# Editing a minibinder against a bacterial acyl-CoA thioesterase

A phenylalanine on a loop of the target, ringed by side chains from the starting binder, is the landmark of this site. The target is a bacterial acyl-CoA thioesterase, and the binder has 79 residues and four helices. All structures here are computed models, so every effect on binding is a prediction rather than a measurement.

Target sequence: METPQTVVSLEELVLPALANHHGTLFAGQGLQLMAKAAYLAARAHARRDIVMAGVKSVDFLRPVPVGHTLTLRAQVVRSGRASMTVRVLGSSAAVAQPAQEVLQGEFELVAIDADGRPATIQRDQQDKENTHEQSH

Starting binder: SKKEKEVAKLIKEIEKLFKELKKAMKAKDDKAFLKTLKKLMKAQKELFEAMKEAMVKFMMKYGKEHGAPHGFFLGALSN

Structure prediction before any mutation:
Amino acid sequence: METPQTVVSLEELVLPALANHHGTLFAGQGLQLMAKAAYLAARAHARRDIVMAGVKSVDFLRPVPVGHTLTLRAQVVRSGRASMTVRVLGSSAAVAQPAQEVLQGEFELVAIDADGRPATIQRDQQDKENTHEQSH
Amino acid sequence: SKKEKEVAKLIKEIEKLFKELKKAMKAKDDKAFLKTLKKLMKAQKELFEAMKEAMVKFMMKYGKEHGAPHGFFLGALSN
């Protein structure tokens, strides 16, 4: 039986506000967009509030000119009790051109409770309610 | 207390690196941003390996203090 995978896809048009002084996507904006996609994927997977604990890796492979589209796909590739690793792949295309891989990263995210402490991921809400498992 | 000293040192270094990263962000300086980011990633990895809960607590506290309650990269970088 195949387990559903949580994938978040975001699209962005690279406008001048997102660009460096050379007319290409500023690396800081690229990182922020990847982190947003990673956060959303982790939140959807964990069904809890999320804090980003760090950037495990990031590669800026090609410049992304203003006017190109940027597509970010984020997927949880490892999860523990409360922690997750999310992989983000970014591709970009000019109008009517094939997409090219332009950035990638891996992020560490942690599910948290209302007190801000690490909390167990709630992927199987239905099954947990039926098991009468309680933790104090 | 050897582990506690290591964690405190790493937290201080990470705070310094976040300040440098914010400067590079405001200047839209790709080279400075990437150079600082590499140092930050190394320091974060070291802190995470030394004490995982310390890293989570730091990222939440620092984020809240700088208007980014879900972590610096989600809030502060958007400005």

That landmark, target Phe26, meets binder Met25, Lys28, Asp30 and Phe33. Other binder residues reach the target's strands and an adjoining helix. Each trial edits the best binder so far, called the parent.

## Trial 1: M41W, Q44N, M55L

M41W, Q44N and M55L together score far below the parent. Binder Met41 originally lies against target Val55 and Ser57, while binder Gln44 and Met55 graze the same strand. The variant has no reliable placement. Tryptophan may crowd the strand, but its effect is not isolated.

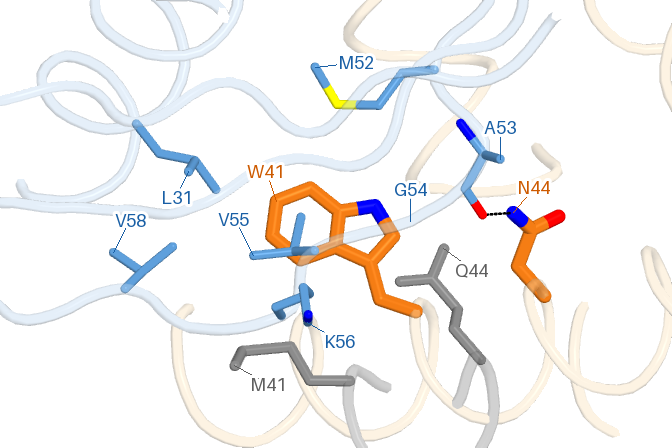
M41W and Q44N near target Gly54, Val55 and Lys56, with old side chains gray, new ones orange and target residues blue. The close-ups each come from a single predicted structure, whose polar contacts are dashed; a bond that most other predictions lack is treated as absent in the text.

## Trial 2: V56I, M59K, L74A

With V56I, M59K and L74A, the design ranks far worse and finds no dependable binding position. In the parent, binder Val56 meets target Val51 and Val110, and binder Leu74 meets target Ala35 and Tyr39. Binder Met59 skims target Val51 to Ala53, so lysine may put a charge in nonpolar surroundings, though any of the edits could contribute.

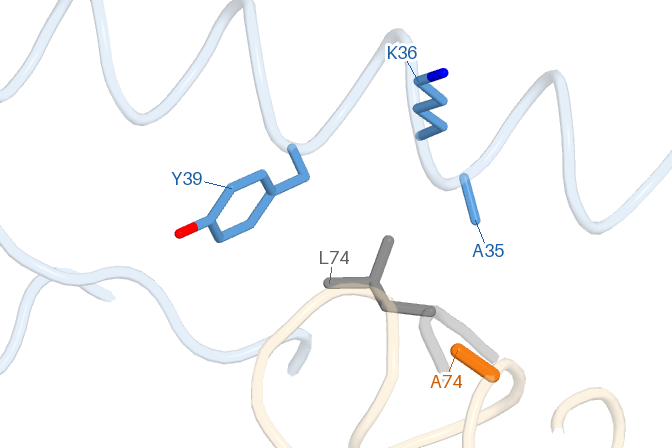
L74A beside target Ala35, Lys36 and Tyr39.

## Trial 3: A24E, M41E, H70I

The predicted effect of A24E, M41E and H70I is strongly negative. The variant's placement is uncertain, but the parent suggests possible costs. The glutamates would bring charge near nonpolar target Phe26 and Val55, and an isoleucine side chain cannot replace the hydrogen bond from binder His70 to the backbone of target Ile50.

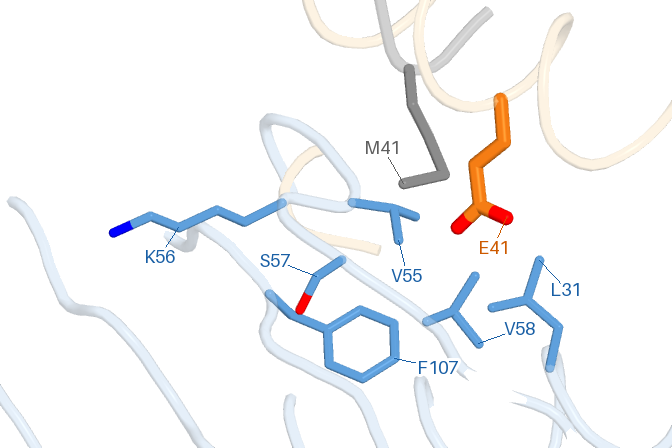
M41E, overlaid on the parent's pose, near target Val55, Ser57 and Val58.

## Trial 4: A24L, K28I, D29I, M60Q

The variant with A24L, K28I, D29I and M60Q is expected to be a far weaker binder, and it cannot be placed with confidence. The first three edits lie around target Phe26, and K28I removes a side chain that hydrogen-bonds to the backbone of target Ala17. M60Q adds polarity where methionine rests on target Val51, Ile112 and Gly116. Either region could be responsible.

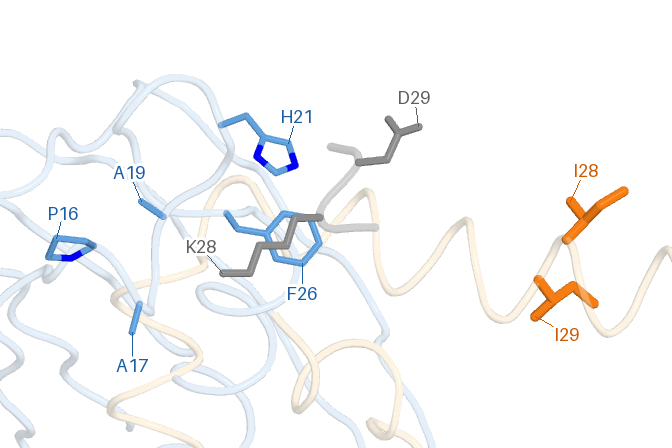
K28I and D29I, overlaid on the parent's pose, near target Ala17, His21 and Phe26.

## Trial 5: K52M

K52M scores above the parent and is carried forward. Binder Lys52 has no lasting contact, whereas methionine settles against target Val110 and Pro118. A flexible, uncharged side chain probably suits this nonpolar patch better than one with a charged tip.

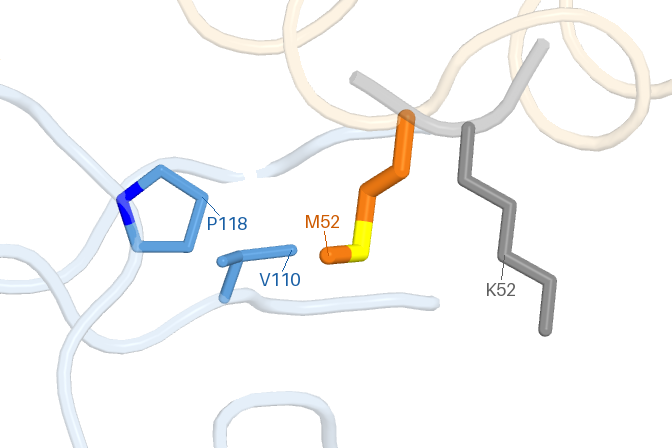
K52M beside target Val110 and Pro118.

## Trial 6: L21M, M55S, M60Y, H70M

The combination of L21M, M55S, M60Y and H70M ranks better and becomes the parent. Binder Tyr60 keeps methionine's contacts with target Val51 and Ile112 and also reaches Gly116, plausibly through its broad ring. Binder Met70 leans on target Tyr39, as histidine does in the preceding parent.

Binder Ser55 loosens the contact with target Ala53, binder position 21 stays off the interface, and binder Lys57 now sits near the like-charged target Arg117. No single edit can be credited.

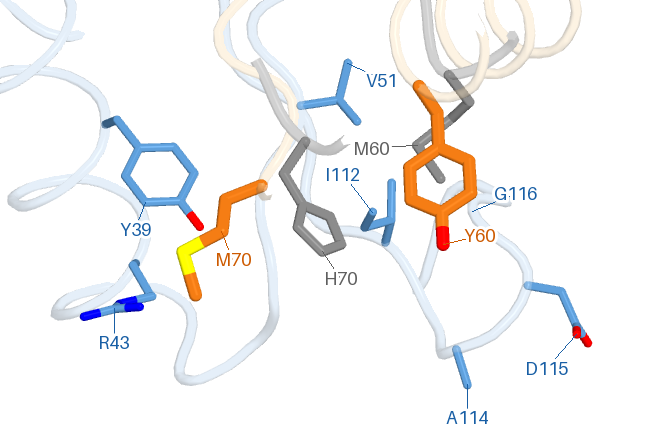
M60Y and H70M with target Tyr39, Val51, Ile112 and Gly116.

## Trial 7: Q44F, Y60V, F72W

Together, Q44F, Y60V and F72W are computed to be highly unfavorable, leaving no trustworthy bound arrangement. Phenylalanine adds bulk against target Gly54, valine shortens the side chain covering target Val51, Ile112 and Gly116, and tryptophan enlarges a residue with no stable contact. The cause remains unresolved.

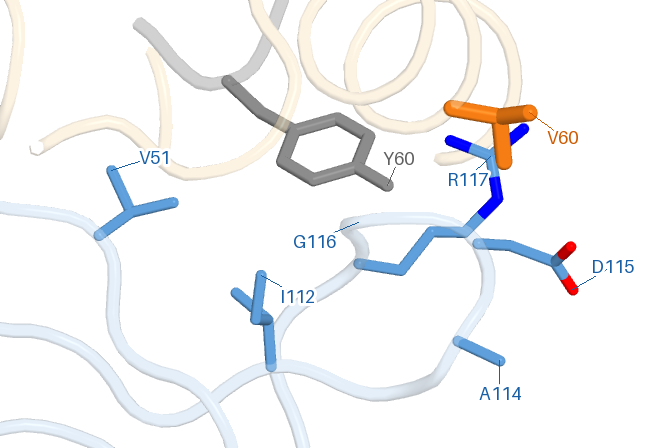
Y60V, overlaid on the parent's pose, near target Val51, Ile112 and Gly116.

## Trial 8: M41Q, Q44L, M51D

For M41Q, Q44L and M51D, the predicted effect is positive, and all three enter the parent. Binder Gln41 gives up methionine's contact with target Ser57 but stays against Val55 and hydrogen-bonds to its backbone. Binder Leu44 takes over the contact with target Gly54, whose lack of a side chain leaves room for close packing. Binder position 51 remains out of contact. The hydrogen bond may help, but it is not tested alone.

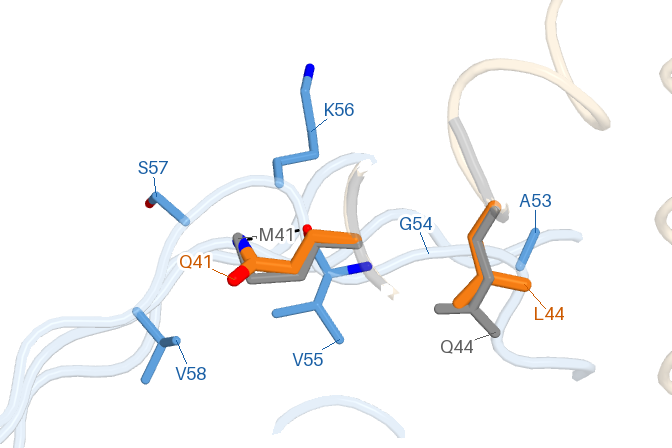
M41Q and Q44L along target Gly54, Val55 and Ser57.

## Trial 9: Q41M, M52P, L74F

With Q41M, M52P and L74F, the design ranks about the same, so the parent stays. Binder Met41 trades the hydrogen bond for packing across target Val55, Ser57 and Val58. Binder Pro52 loses target Val110 and Pro118, and binder Phe48 leaves target Glu108, while binder Phe74 gains target Lys36. Gains and losses may cancel.

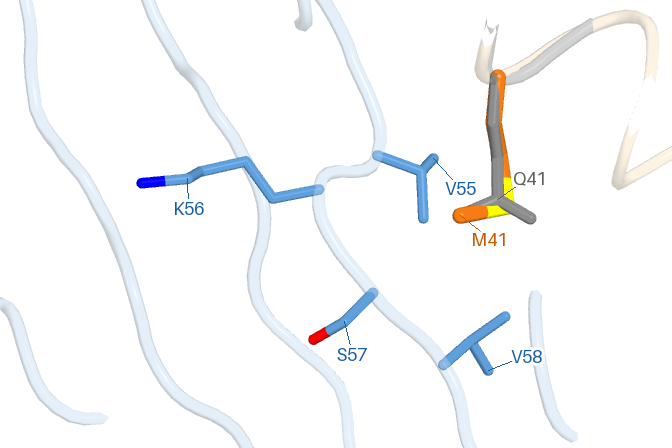
Q41M beside target Val55, Ser57 and Val58.

## Trial 10: F33Y, L34V, F73P

F33Y, L34V and F73P score level with the parent and are not kept. Binder Tyr33 preserves the ring's contacts with target Phe26, Ala27, Gly28 and Leu31. The shorter binder Val34 retains target Phe60 but loses Ala27. Binder position 73 shifts from target Leu31 and Val55 to Ala35 and Tyr39, and binder Phe72 picks up target Val55, perhaps compensating.

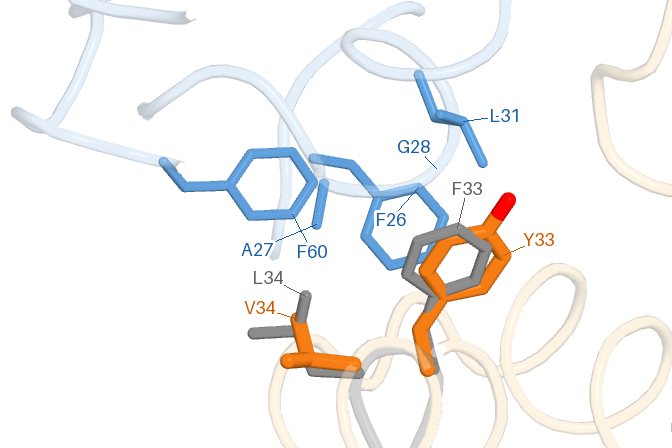
F33Y and L34V with target Phe26, Leu31 and Phe60.

## Trial 11: L44W

L44W is computed to be neutral, and leucine stays. Tryptophan extends the contact from target Gly54 to Ala53 and Val55. Binder Gln41 moves its hydrogen bond from the backbone of target Val55 to that of Lys56, and binder Leu74 gains target Leu31 and Gln32. A large ring seems to fit here without adding predicted strength.

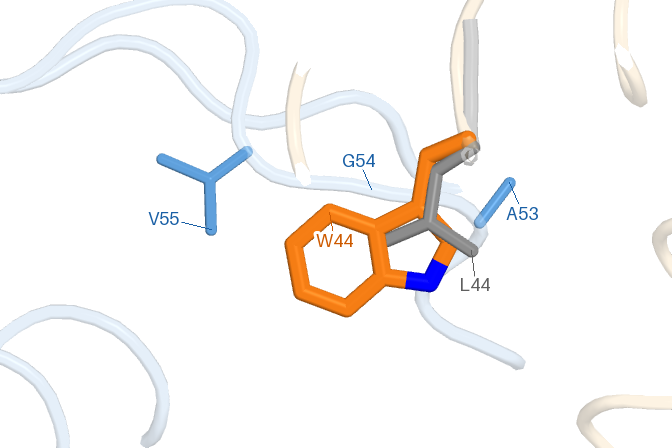
L44W over target Ala53, Gly54 and Val55.

## Trial 12: M25Q

M25Q leaves the ranking essentially unchanged and is not adopted. Glutamine still rests on target Phe26 but loses Gly28, while binder Lys28 gains target Asn20. A polar side chain of similar length apparently serves as well as methionine beside the ring.

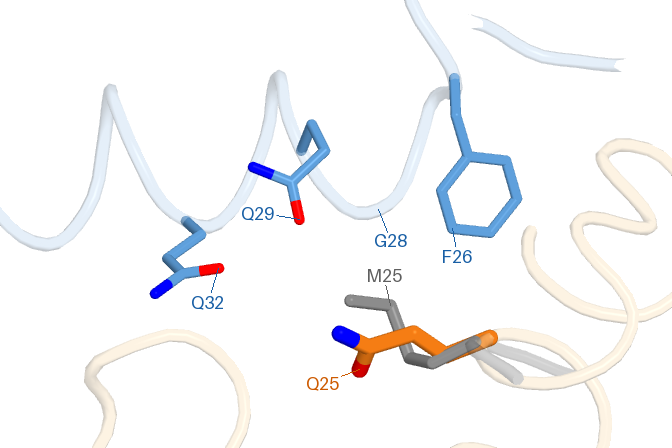
M25Q near target Phe26 and Gly28.

## Trial 13: A27G, L34A, L74K

The predicted effect of A27G, L34A and L74K is negligible, and the parent stands. Binder position 27 hydrogen-bonds to target His21 through its own backbone, so glycine keeps that link. Binder Ala34 loses target Ala27 and Phe60, though binder Phe33 now reaches the latter. Binder Lys74 forfeits only a glancing contact with target Gln32.

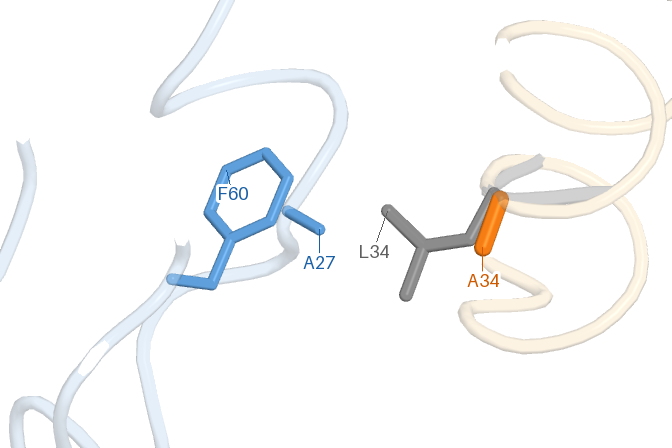
L34A near target Ala27 and Phe60.

## Trial 14: L74V

L74V scores about even with the parent and is set aside. Leucine only brushes target Gln32, and valine makes no persistent contact, so there is probably little to lose here in this parent.

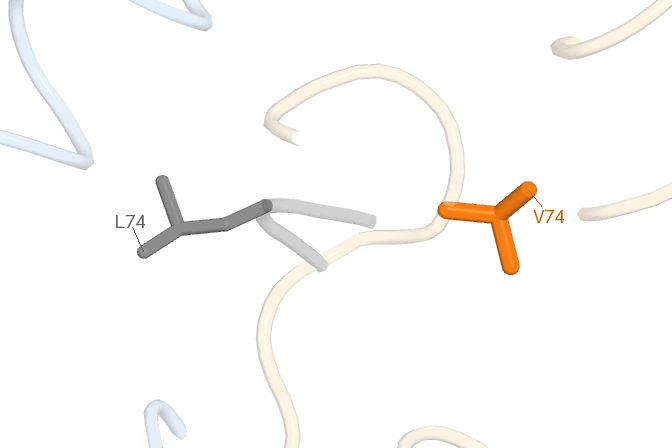
L74V, with the parent overlaid on the new pose and no target residue close enough to draw.

## Trial 15: D29F, F73I, L74I

A design with D29F, F73I and L74I is expected to bind about as well as the parent, which is retained. Binder Phe29 gains target His21, but binder Lys28 loses its hydrogen bond to target Ala19, and binder Asp30 comes off target Phe26. Binder Ile73 exchanges target Leu31 and Val55 for Ala35 and Met52, and binder Ile74 remains peripheral. These exchanges appear to balance.

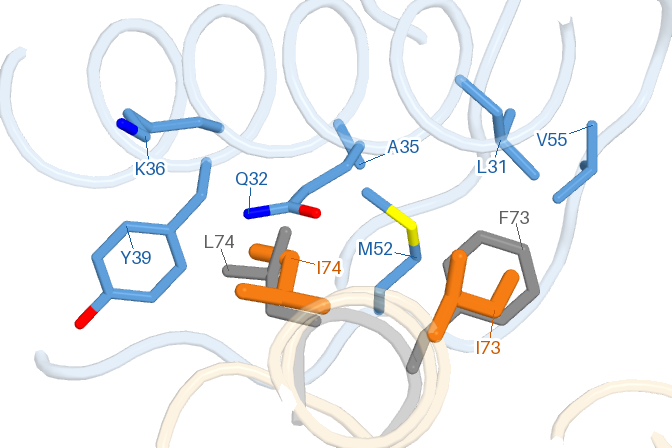
F73I and L74I among target Leu31, Ala35, Tyr39 and Met52.

## Trial 16: K28L, Y60V, S78A

K28L, Y60V and S78A rank alongside the parent and are not carried forward. Binder Leu28 gives up hydrogen bonds to the backbone of target Ala17 and Ala19, but keeps Phe26 and adds His21. Binder Val60 holds target Val51 and Gly116 without Ile112, and binder position 78 stays clear. Since Y60V is tolerated here, it is unlikely to explain trial 7 alone.

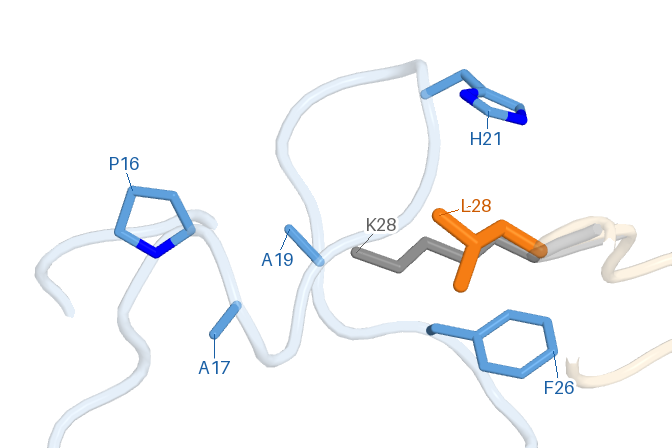
K28L beside target Ala17, Ala19, His21 and Phe26.

## Trial 17: D30M, P69N, S78Y

D30M, P69N and S78Y are computed to make little difference, so the parent remains. Binder Met30 lies against target Phe26 and Ala27 but lacks aspartate's hydrogen bonds to target Asn20 and the Ala27 backbone. The binder's hydrogen bond to target His21 also disappears. New packing, including binder Tyr78 on target Gln32, may offset this, while binder Asn69 stays off the target.

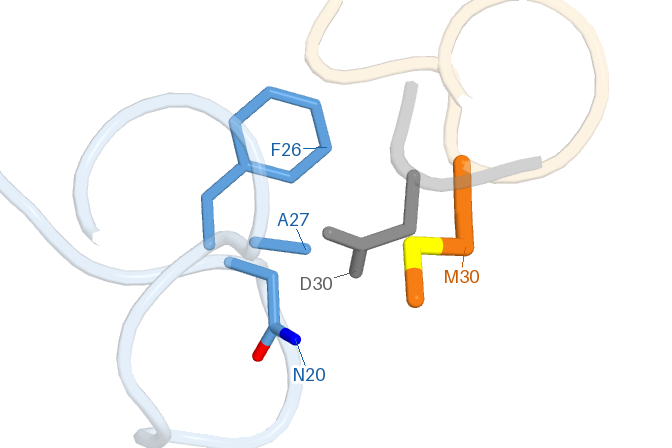
D30M with target Asn20, Phe26 and Ala27.

## Trial 18: A24S, L34R, M52L

A24S, L34R and M52L score on a par with the parent and are not kept. Binder Arg34 preserves contacts with target Ala27 and Phe60, presumably through its hydrocarbon stem. Binder Ser24, like alanine, only grazes target Phe26. Binder Leu52 keeps target Pro118 but loses Val110, and binder Leu37 gains target Phe60.

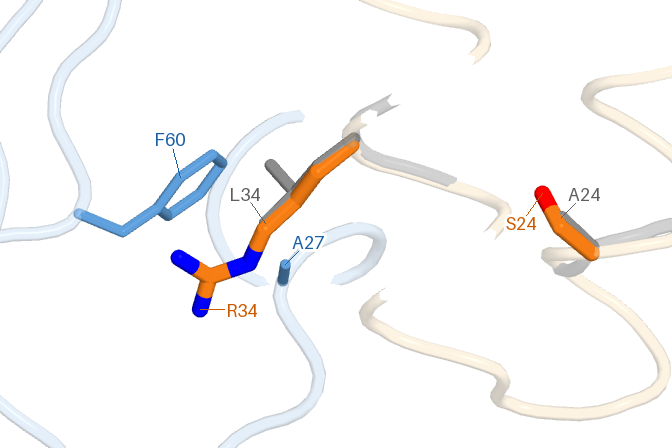
L34R and A24S, with target Ala27 and Phe60.

## The resulting design

The best design comes from trial 8 and carries L21M, M41Q, Q44L, M51D, K52M, M55S, M60Y and H70M. It ranks far better than the start, with a confidently predicted interface.

Final binder: SKKEKEVAKLIKEIEKLFKEMKKAMKAKDDKAFLKTLKKLQKALKELFEADMEASVKFMYKYGKEHGAPMGFFLGALSN

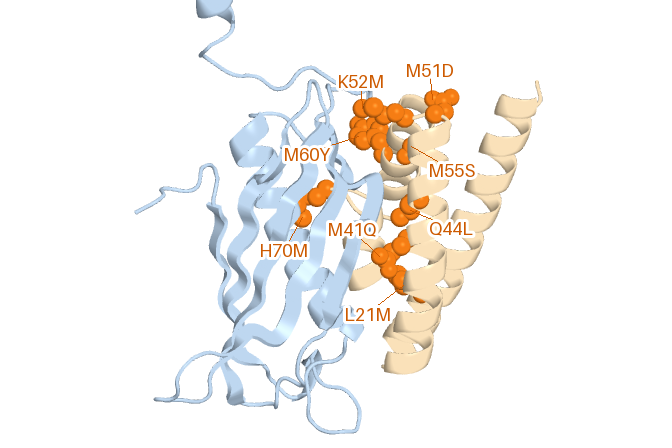
The whole final complex, with the target pale blue, the binder pale orange and side chains that differ from the start as orange spheres.

## What this target wants from a binder

The predictions favor enclosing target Phe26 with binder positions 25, 28, 30 and 33, with phenylalanine or tyrosine fitting at 33. Binder Lys28 and Asp30 add hydrogen bonds, although variants with nonpolar replacements rank similarly.

Along the target's strands, they favor mostly uncharged packing. Binder Met52 on target Val110 and Pro118 is the only gain traced to a single edit. Binder Phe48 and Val56 share that surface, and binder Tyr60 covers target Val51 and Ile112. Glutamine or methionine at binder position 41 suits target Val55, and leucine or tryptophan at 44 fits over target Gly54. On the target's helix, binder Met70 and Phe73 meet Tyr39 and Leu31 respectively.

Binder positions 34 and 74 accept varied side chains in the best design, with no predicted gain. The predictions suggest avoiding tryptophan or glutamate at binder position 41, and lysine at 59 or glutamine at 60 near target Val51, though each warning rests on edits made in combination.